A cysteine marked this site, the first of the closely spaced pair typical of glutaredoxins. The target was a glutaredoxin family protein from Cetobacterium, possibly just one domain of it, and the binder was a nanobody (VHH). Structures and outcomes alike were computed, not measured, so every binding effect here is a prediction.

Target sequence: MKIILFTLPTCKYCIPAKELLNDRKDIKIINLESHEELAIKYGIRSVPTLIEERCNEFKSYVGLDQIQEFIKKNTYSKPCCKDN

Starting nanobody: DVQLVESGGGLVQPGGSLRLSCAASGDTFDNFSFGWYRQAPGKQRELVATIESDGSTNYADSVKGRFTISRDNAKNTVYLQMNSLRPEDTAVYYCNAVKDLYPSLSKFYWGQGTLVTVSS

Numbering ran sequentially along each chain, with no antibody scheme. That cysteine, target C11, lay in a loop with L8, P9, T10 and K12. Binder framework residues Y37, Q44, R45, L47 and W110 covered target P9 and the E33 to E36 region, while CDR2 residue T50 met target T10. In CDR3, D100 lay against target K12 and Y13, and S104, S106 and F108 made backbone hydrogen bonds with target L64, V47 and R45, respectively. A script chose the substitutions, building each mutant on the best design so far, the incumbent.

For V98->L + S106->P, both in CDR3, the prediction was much weaker binding than the starting design. No reliable pose emerged. V98 had only grazed target T10, whereas S106 had bonded to the backbone of target V47. Proline lacks an amide hydrogen and restricts the chain, so it plausibly disrupted that pairing.

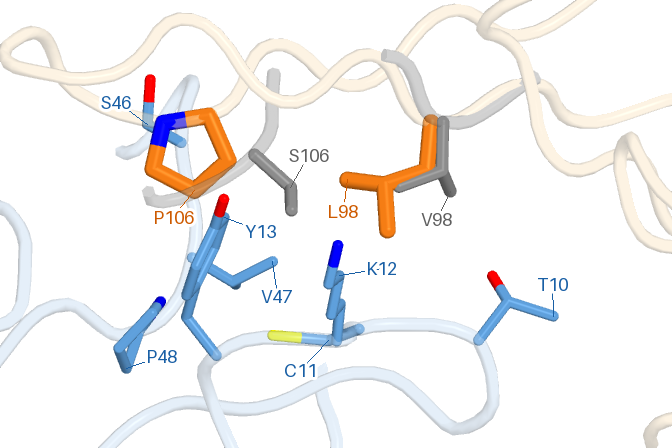
V98->L + S106->P overlaid on the incumbent's pose near target T10 and V47, with old side chains gray, new ones orange and target residues blue. Only one of the repeated predictions is pictured each time, with dashes for its possible hydrogen bonds; some don't hold up in repeat predictions, and the text doesn't count them.

Predicted affinity after N96->I + F108->S fell sharply. The complex could not be modelled with confidence. N96 in CDR3 had hardly reached target T10, but the F108 ring had nestled among target L8, L32, I44, R45, S46 and V47. A small, polar serine would leave that largely hydrophobic pocket empty, the likelier cause.

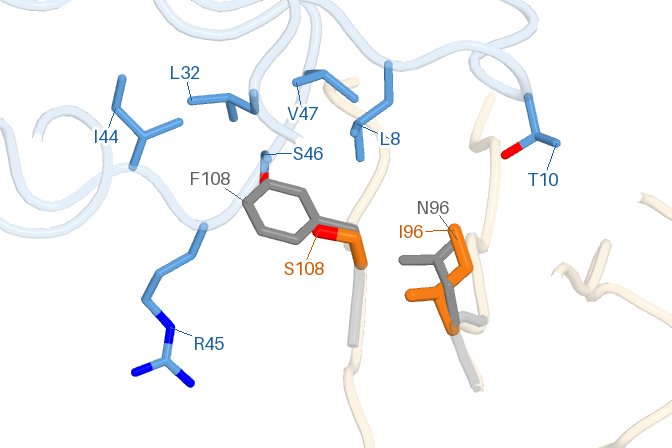
N96->I + F108->S overlaid on the incumbent's pose near target L8, T10, L32 and V47.

It seemed from the models that P103->G + L105->A favored binding, and this mutant became the incumbent. P103 had only brushed target Y13 and L64; glycine, flexible and carrying an amide hydrogen, formed backbone hydrogen bonds with target L64 and D65. A105 gave up leucine's packing on target G63 for light contact, while binder Y37 gained packing and hydrogen bonds at target T10. The trimmed loop may have seated more easily, though neither substitution was tested alone.

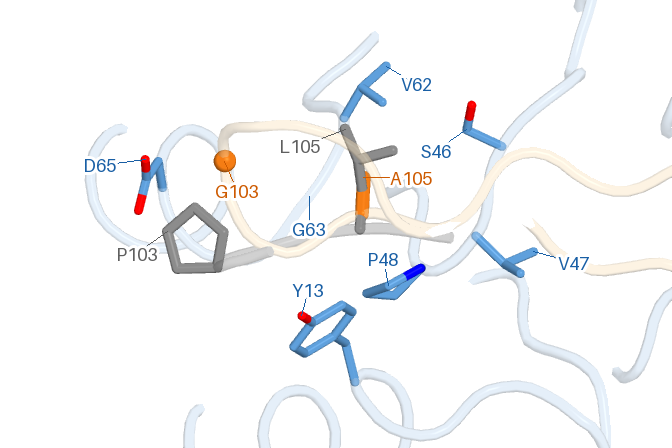
P103->G + L105->A beside target Y13, G63 and D65.

The G103->F + S104->M + A105->K mutant was predicted to bind less tightly than the incumbent. F103 lost the backbone bonds to target L64 and D65, M104 merely reproduced serine's contacts, and K105 leaned on target S46. Binder Y37 also let go of target T10, suggesting that the combination shifted the binder.

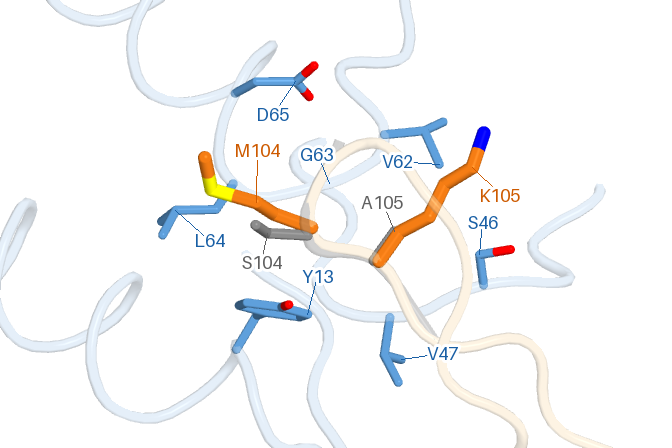
S104->M and A105->K near target Y13, S46 and L64.

For G35->V + G103->N + F108->R, modelled binding was far weaker. No dependable pose was found. G35 in CDR1 had sat just within reach of target T10, so valine might have crowded it, and asparagine might have disturbed the bonded backbone at 103. Arginine at 108 would have brought a positive charge into the hydrophobic pocket beside target R45.

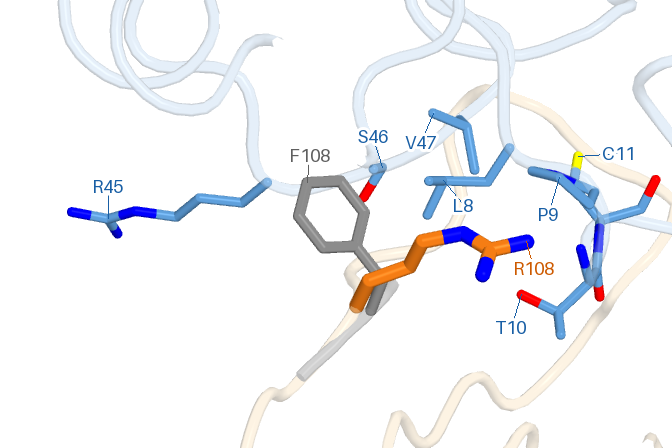
F108->R overlaid on the incumbent's pose near target L8, R45 and V47.

Computed affinity after N96->M + S104->E was reduced. M96 replaced a hydrogen bond to target T10 with packing. E104 kept serine's contacts but placed a negative charge near target D65, and binder W110 lost its contact with target E33. Repulsion and the missing hydrogen bond could both have contributed.

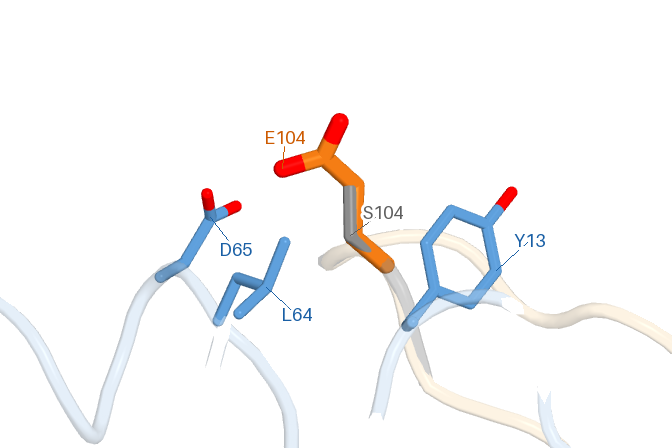
S104->E beside target Y13, L64 and D65.

V98->L + Y102->P appeared to improve predicted binding, and both were carried forward. L98 rested on target T10 as valine had, and neither residue at CDR3 position 102 held a steady contact. Binder L47 moved from target P9 to T10, while binder N96 and Y37 each lost a hydrogen bond there. The contacts did not explain the gain, although proline may have stiffened the loop. Leucine's success here pointed to S106->P as the problem in the first mutant.

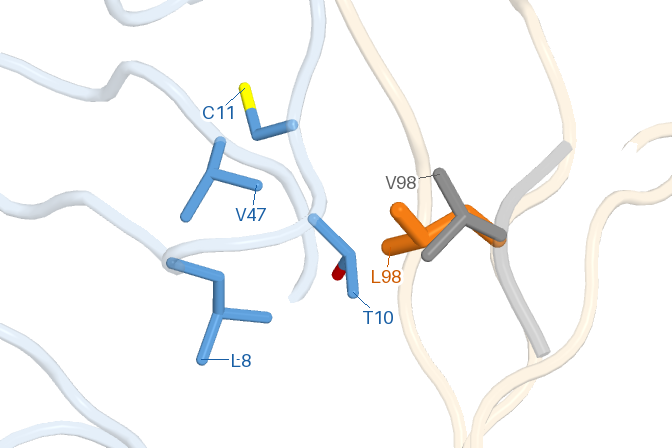
V98->L beside target L8, T10, C11 and V47.

The S104->D + S106->R + F108->L mutant was expected to bind far less tightly. D104 put a like charge near target D65. R106 gained a hydrogen bond to the backbone of target T10 and lay along C11, K12 and Y13, but its charge approached that of K12. L108 no longer reached target L32 or I44. Repulsion and an underfilled pocket probably outweighed the new contacts.

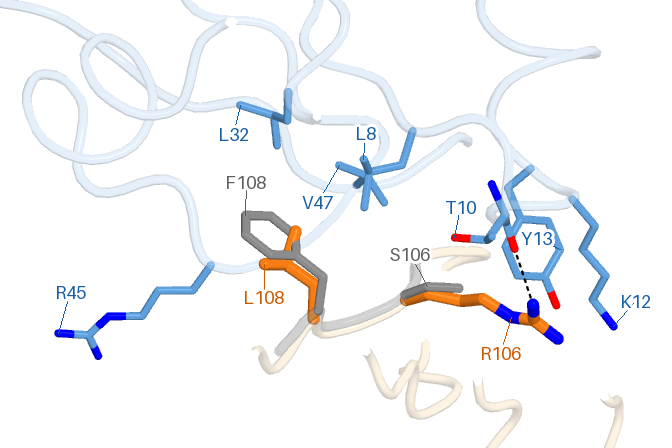
S106->R and F108->L among target L8, K12, Y13 and L32.

For L98->Y + F108->Q, the prediction was a large loss of binding. Y98 still lay on target T10, but binder T50 lost its contact there. Q108 kept the backbone bond to target R45 yet packed only against L8 and V47, suggesting that a polar side chain was a poor replacement for the ring even with the backbone paired.

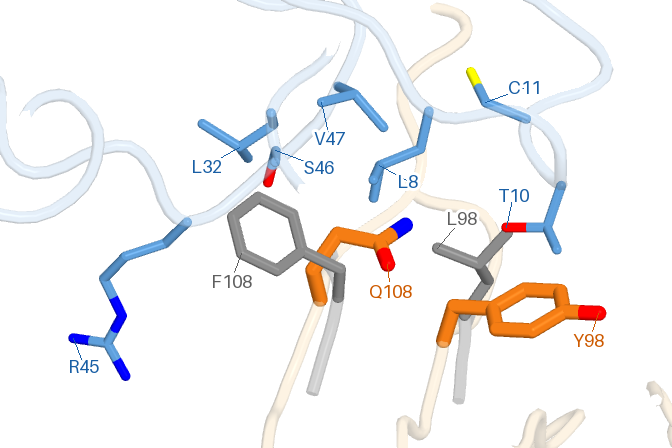
L98->Y + F108->Q near target L8, T10, L32 and V47.

Modelled affinity after L98->T + F108->W dropped steeply. The mutant had no trustworthy pose. Threonine offered target T10 less hydrophobic surface than leucine, and tryptophan, though aromatic, may have been too large for the pocket that phenylalanine filled.

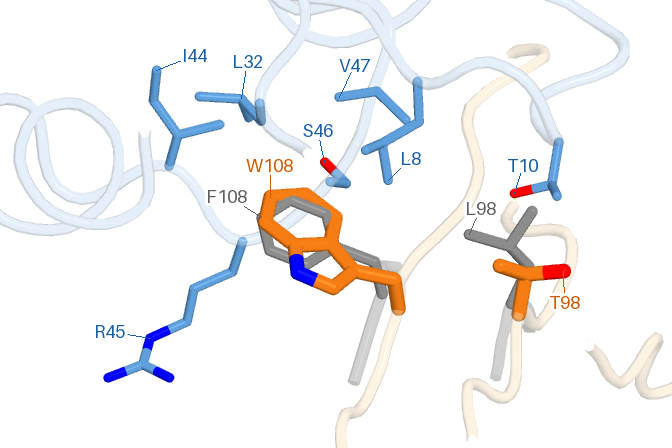
L98->T + F108->W near target L8, T10, L32 and I44.

In the models, D100->M + S106->T + F108->I seemed unfavorable to binding. M100 packed against target K12 and Y13 but gave up aspartate's salt bridge to K12. T106 added contact with target Y13 and hydrogen bonds to S46 and V47. I108, like leucine, fell short of target L32 and I44. The additions apparently could not repay the lost charge pair and shallower fit.

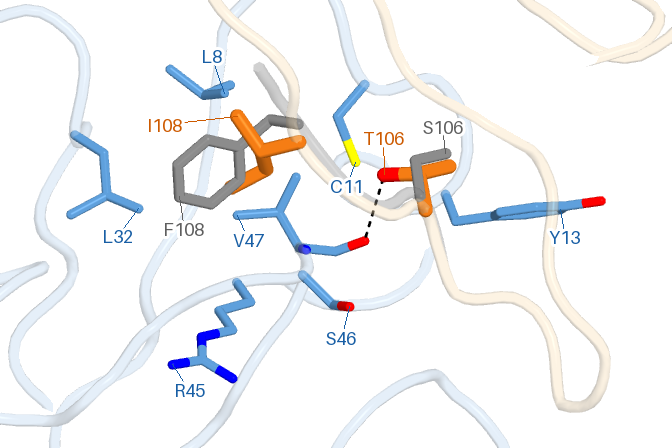
S106->T and F108->I near target Y13, L32, S46 and V47.

The S104->G + S106->A mutant was predicted to bind about as tightly as the incumbent, which stayed in place. G104 lost packing against target Y13 and L64, while A106 picked up contact with Y13. The backbone bonds to target L64 and V47 survived, suggesting that the main chain mattered more than either serine hydroxyl.

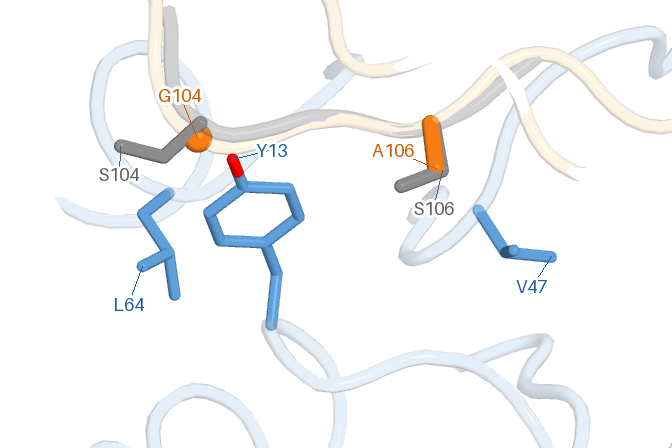
S104->G + S106->A beside target Y13, V47 and L64.

For L98->Y + S104->V, computed binding was greatly weakened. Y98 stayed on target T10, and binder T50 again lost that contact. V104 kept its backbone bond but no longer packed on target Y13 or L64, while binder G103 traded its bonds to target L64 and D65 for one to Y13. The branched valine may have distorted the loop, or tyrosine may have displaced the binder.

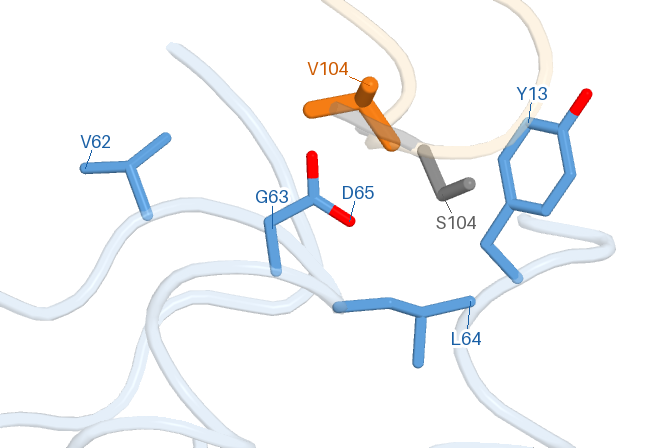
S104->V near target Y13, L64 and D65.

Predicted affinity after G103->P + S104->P + A105->R was essentially unchanged, and the substitutions were not kept. P103 exchanged its backbone bonds for packing on target D65. P104 retained serine's contacts, including the backbone bond to target L64, presumably through its carbonyl, and R105 rested on target S46. The bonds at 103 therefore looked replaceable, and a long side chain at 105 tolerable in this setting.

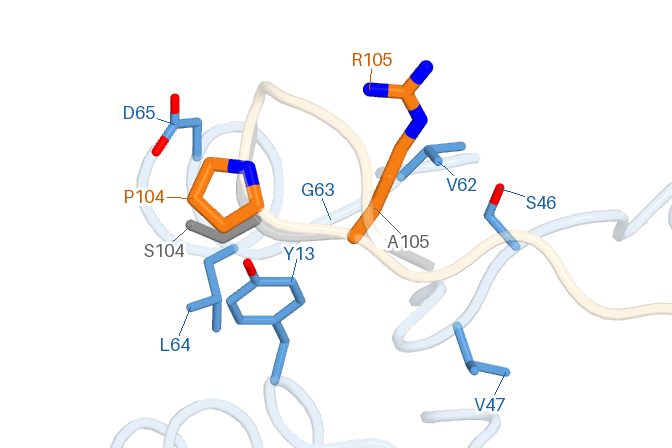
S104->P and A105->R near target Y13, S46, L64 and D65.

F29->I + T50->N + K107->R appeared to strengthen modelled binding, making this mutant the incumbent. Position 29 in CDR1 had no steady target contact before or after, and N50 sat on target T10 as threonine had. R107 in CDR3 lost lysine's packing against target R45 while remaining near its like charge. These contacts left the improvement unexplained.

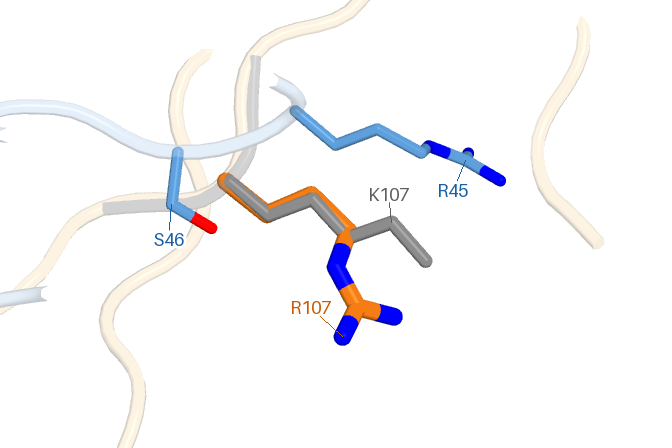
K107->R beside target R45 and S46.

The D100->S + S106->L mutant was expected to bind much less tightly. Its placement on the target was uncertain. Serine could not preserve the salt bridge to target K12, and leucine may have been too bulky where binder position 106 paired with target V47.

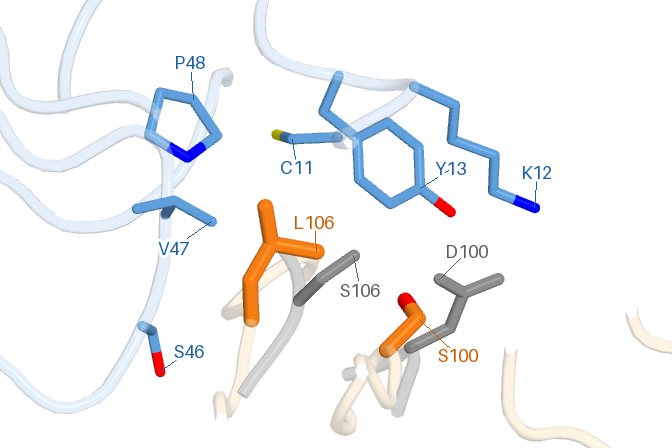
D100->S + S106->L overlaid on the incumbent's pose near target K12, Y13 and V47.

For S104->G + S106->A, now on the newer incumbent, predicted binding was again about the same, and the serines stayed. G104 shed its packing, A106 touched target Y13, and the backbone bonds to target L64 and V47 held, supporting the view that small residues sufficed.

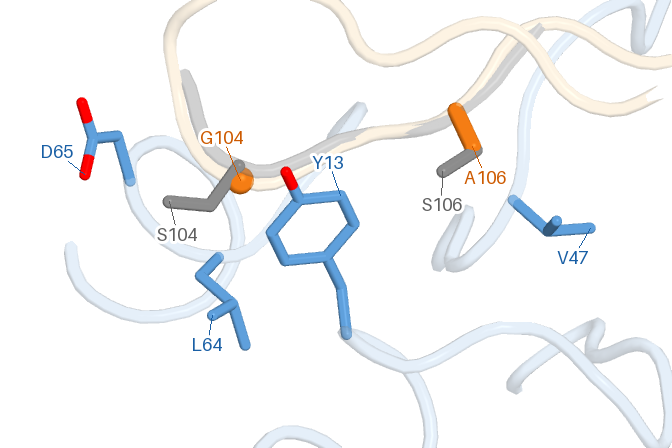
S104->G + S106->A near target Y13, V47, L64 and D65.

Computed affinity after S104->L + F108->S was greatly reduced. No convincing pose formed. Leucine added bulk against target Y13 and L64, but the stronger suspect was serine vacating the pocket around target L8, L32 and I44, since both mutants carrying it lost their pose.

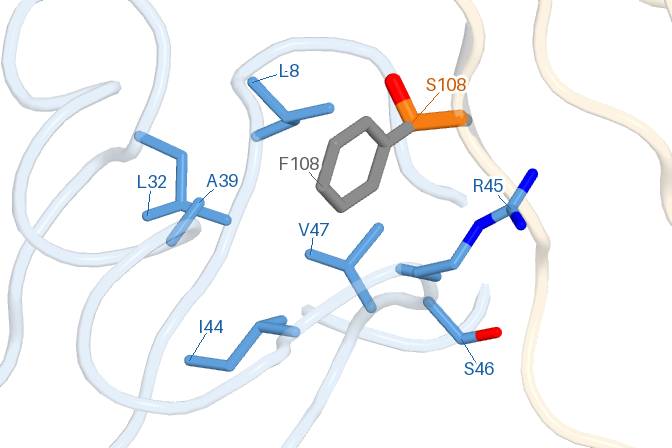
F108->S overlaid on the incumbent's pose near target L8, L32, I44 and V47.

The best design overall therefore carried F29->I + T50->N + V98->L + Y102->P + P103->G + L105->A + K107->R. It was predicted to bind far better than the start, with a confidently modelled interface in which binder L98 packed against target C11 and binder D1 formed a salt bridge with target R45.

Final nanobody: DVQLVESGGGLVQPGGSLRLSCAASGDTIDNFSFGWYRQAPGKQRELVANIESDGSTNYADSVKGRFTISRDNAKNTVYLQMNSLRPEDTAVYYCNALKDLPGSASRFYWGQGTLVTVSS

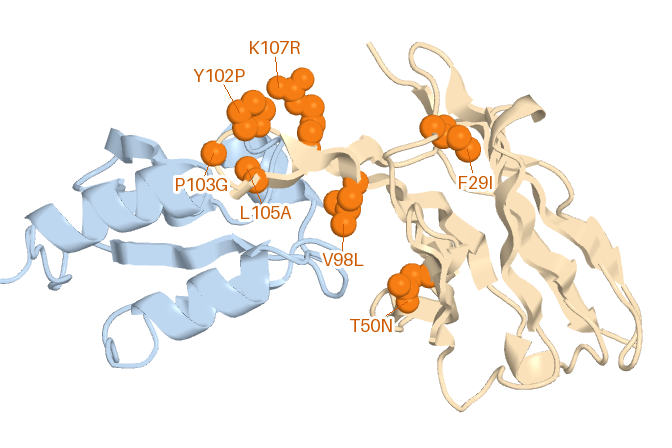
The whole final complex, with the target pale blue, the binder pale orange and side chains that differ from the start as orange spheres.

The predictions favored, above all, phenylalanine at binder position 108, filling the pocket of target L8, L32, I44 and V47. Every mutant replacing it fared worse, whether with a smaller, larger, polar or charged residue, although each carried other substitutions too. They also favored backbone pairing from binder 104, 106 and 108 to target L64, V47 and R45, with compact side chains at 104 and 106. Aspartate at binder 100 suited target K12, leucine at 98 suited T10 and C11, and framework residues Y37, R45 and W110 covered target E33. Glycine at 103 with alanine at 105 was favored, but did not look like the only workable arrangement.

The choices to avoid, by the same predictions, were acidic or larger side chains at binder 104 near target D65, proline or bulky residues at 106, tyrosine at 98, and loss of the charge at 100. Added contacts were not enough to rescue mutants that left the pocket underfilled.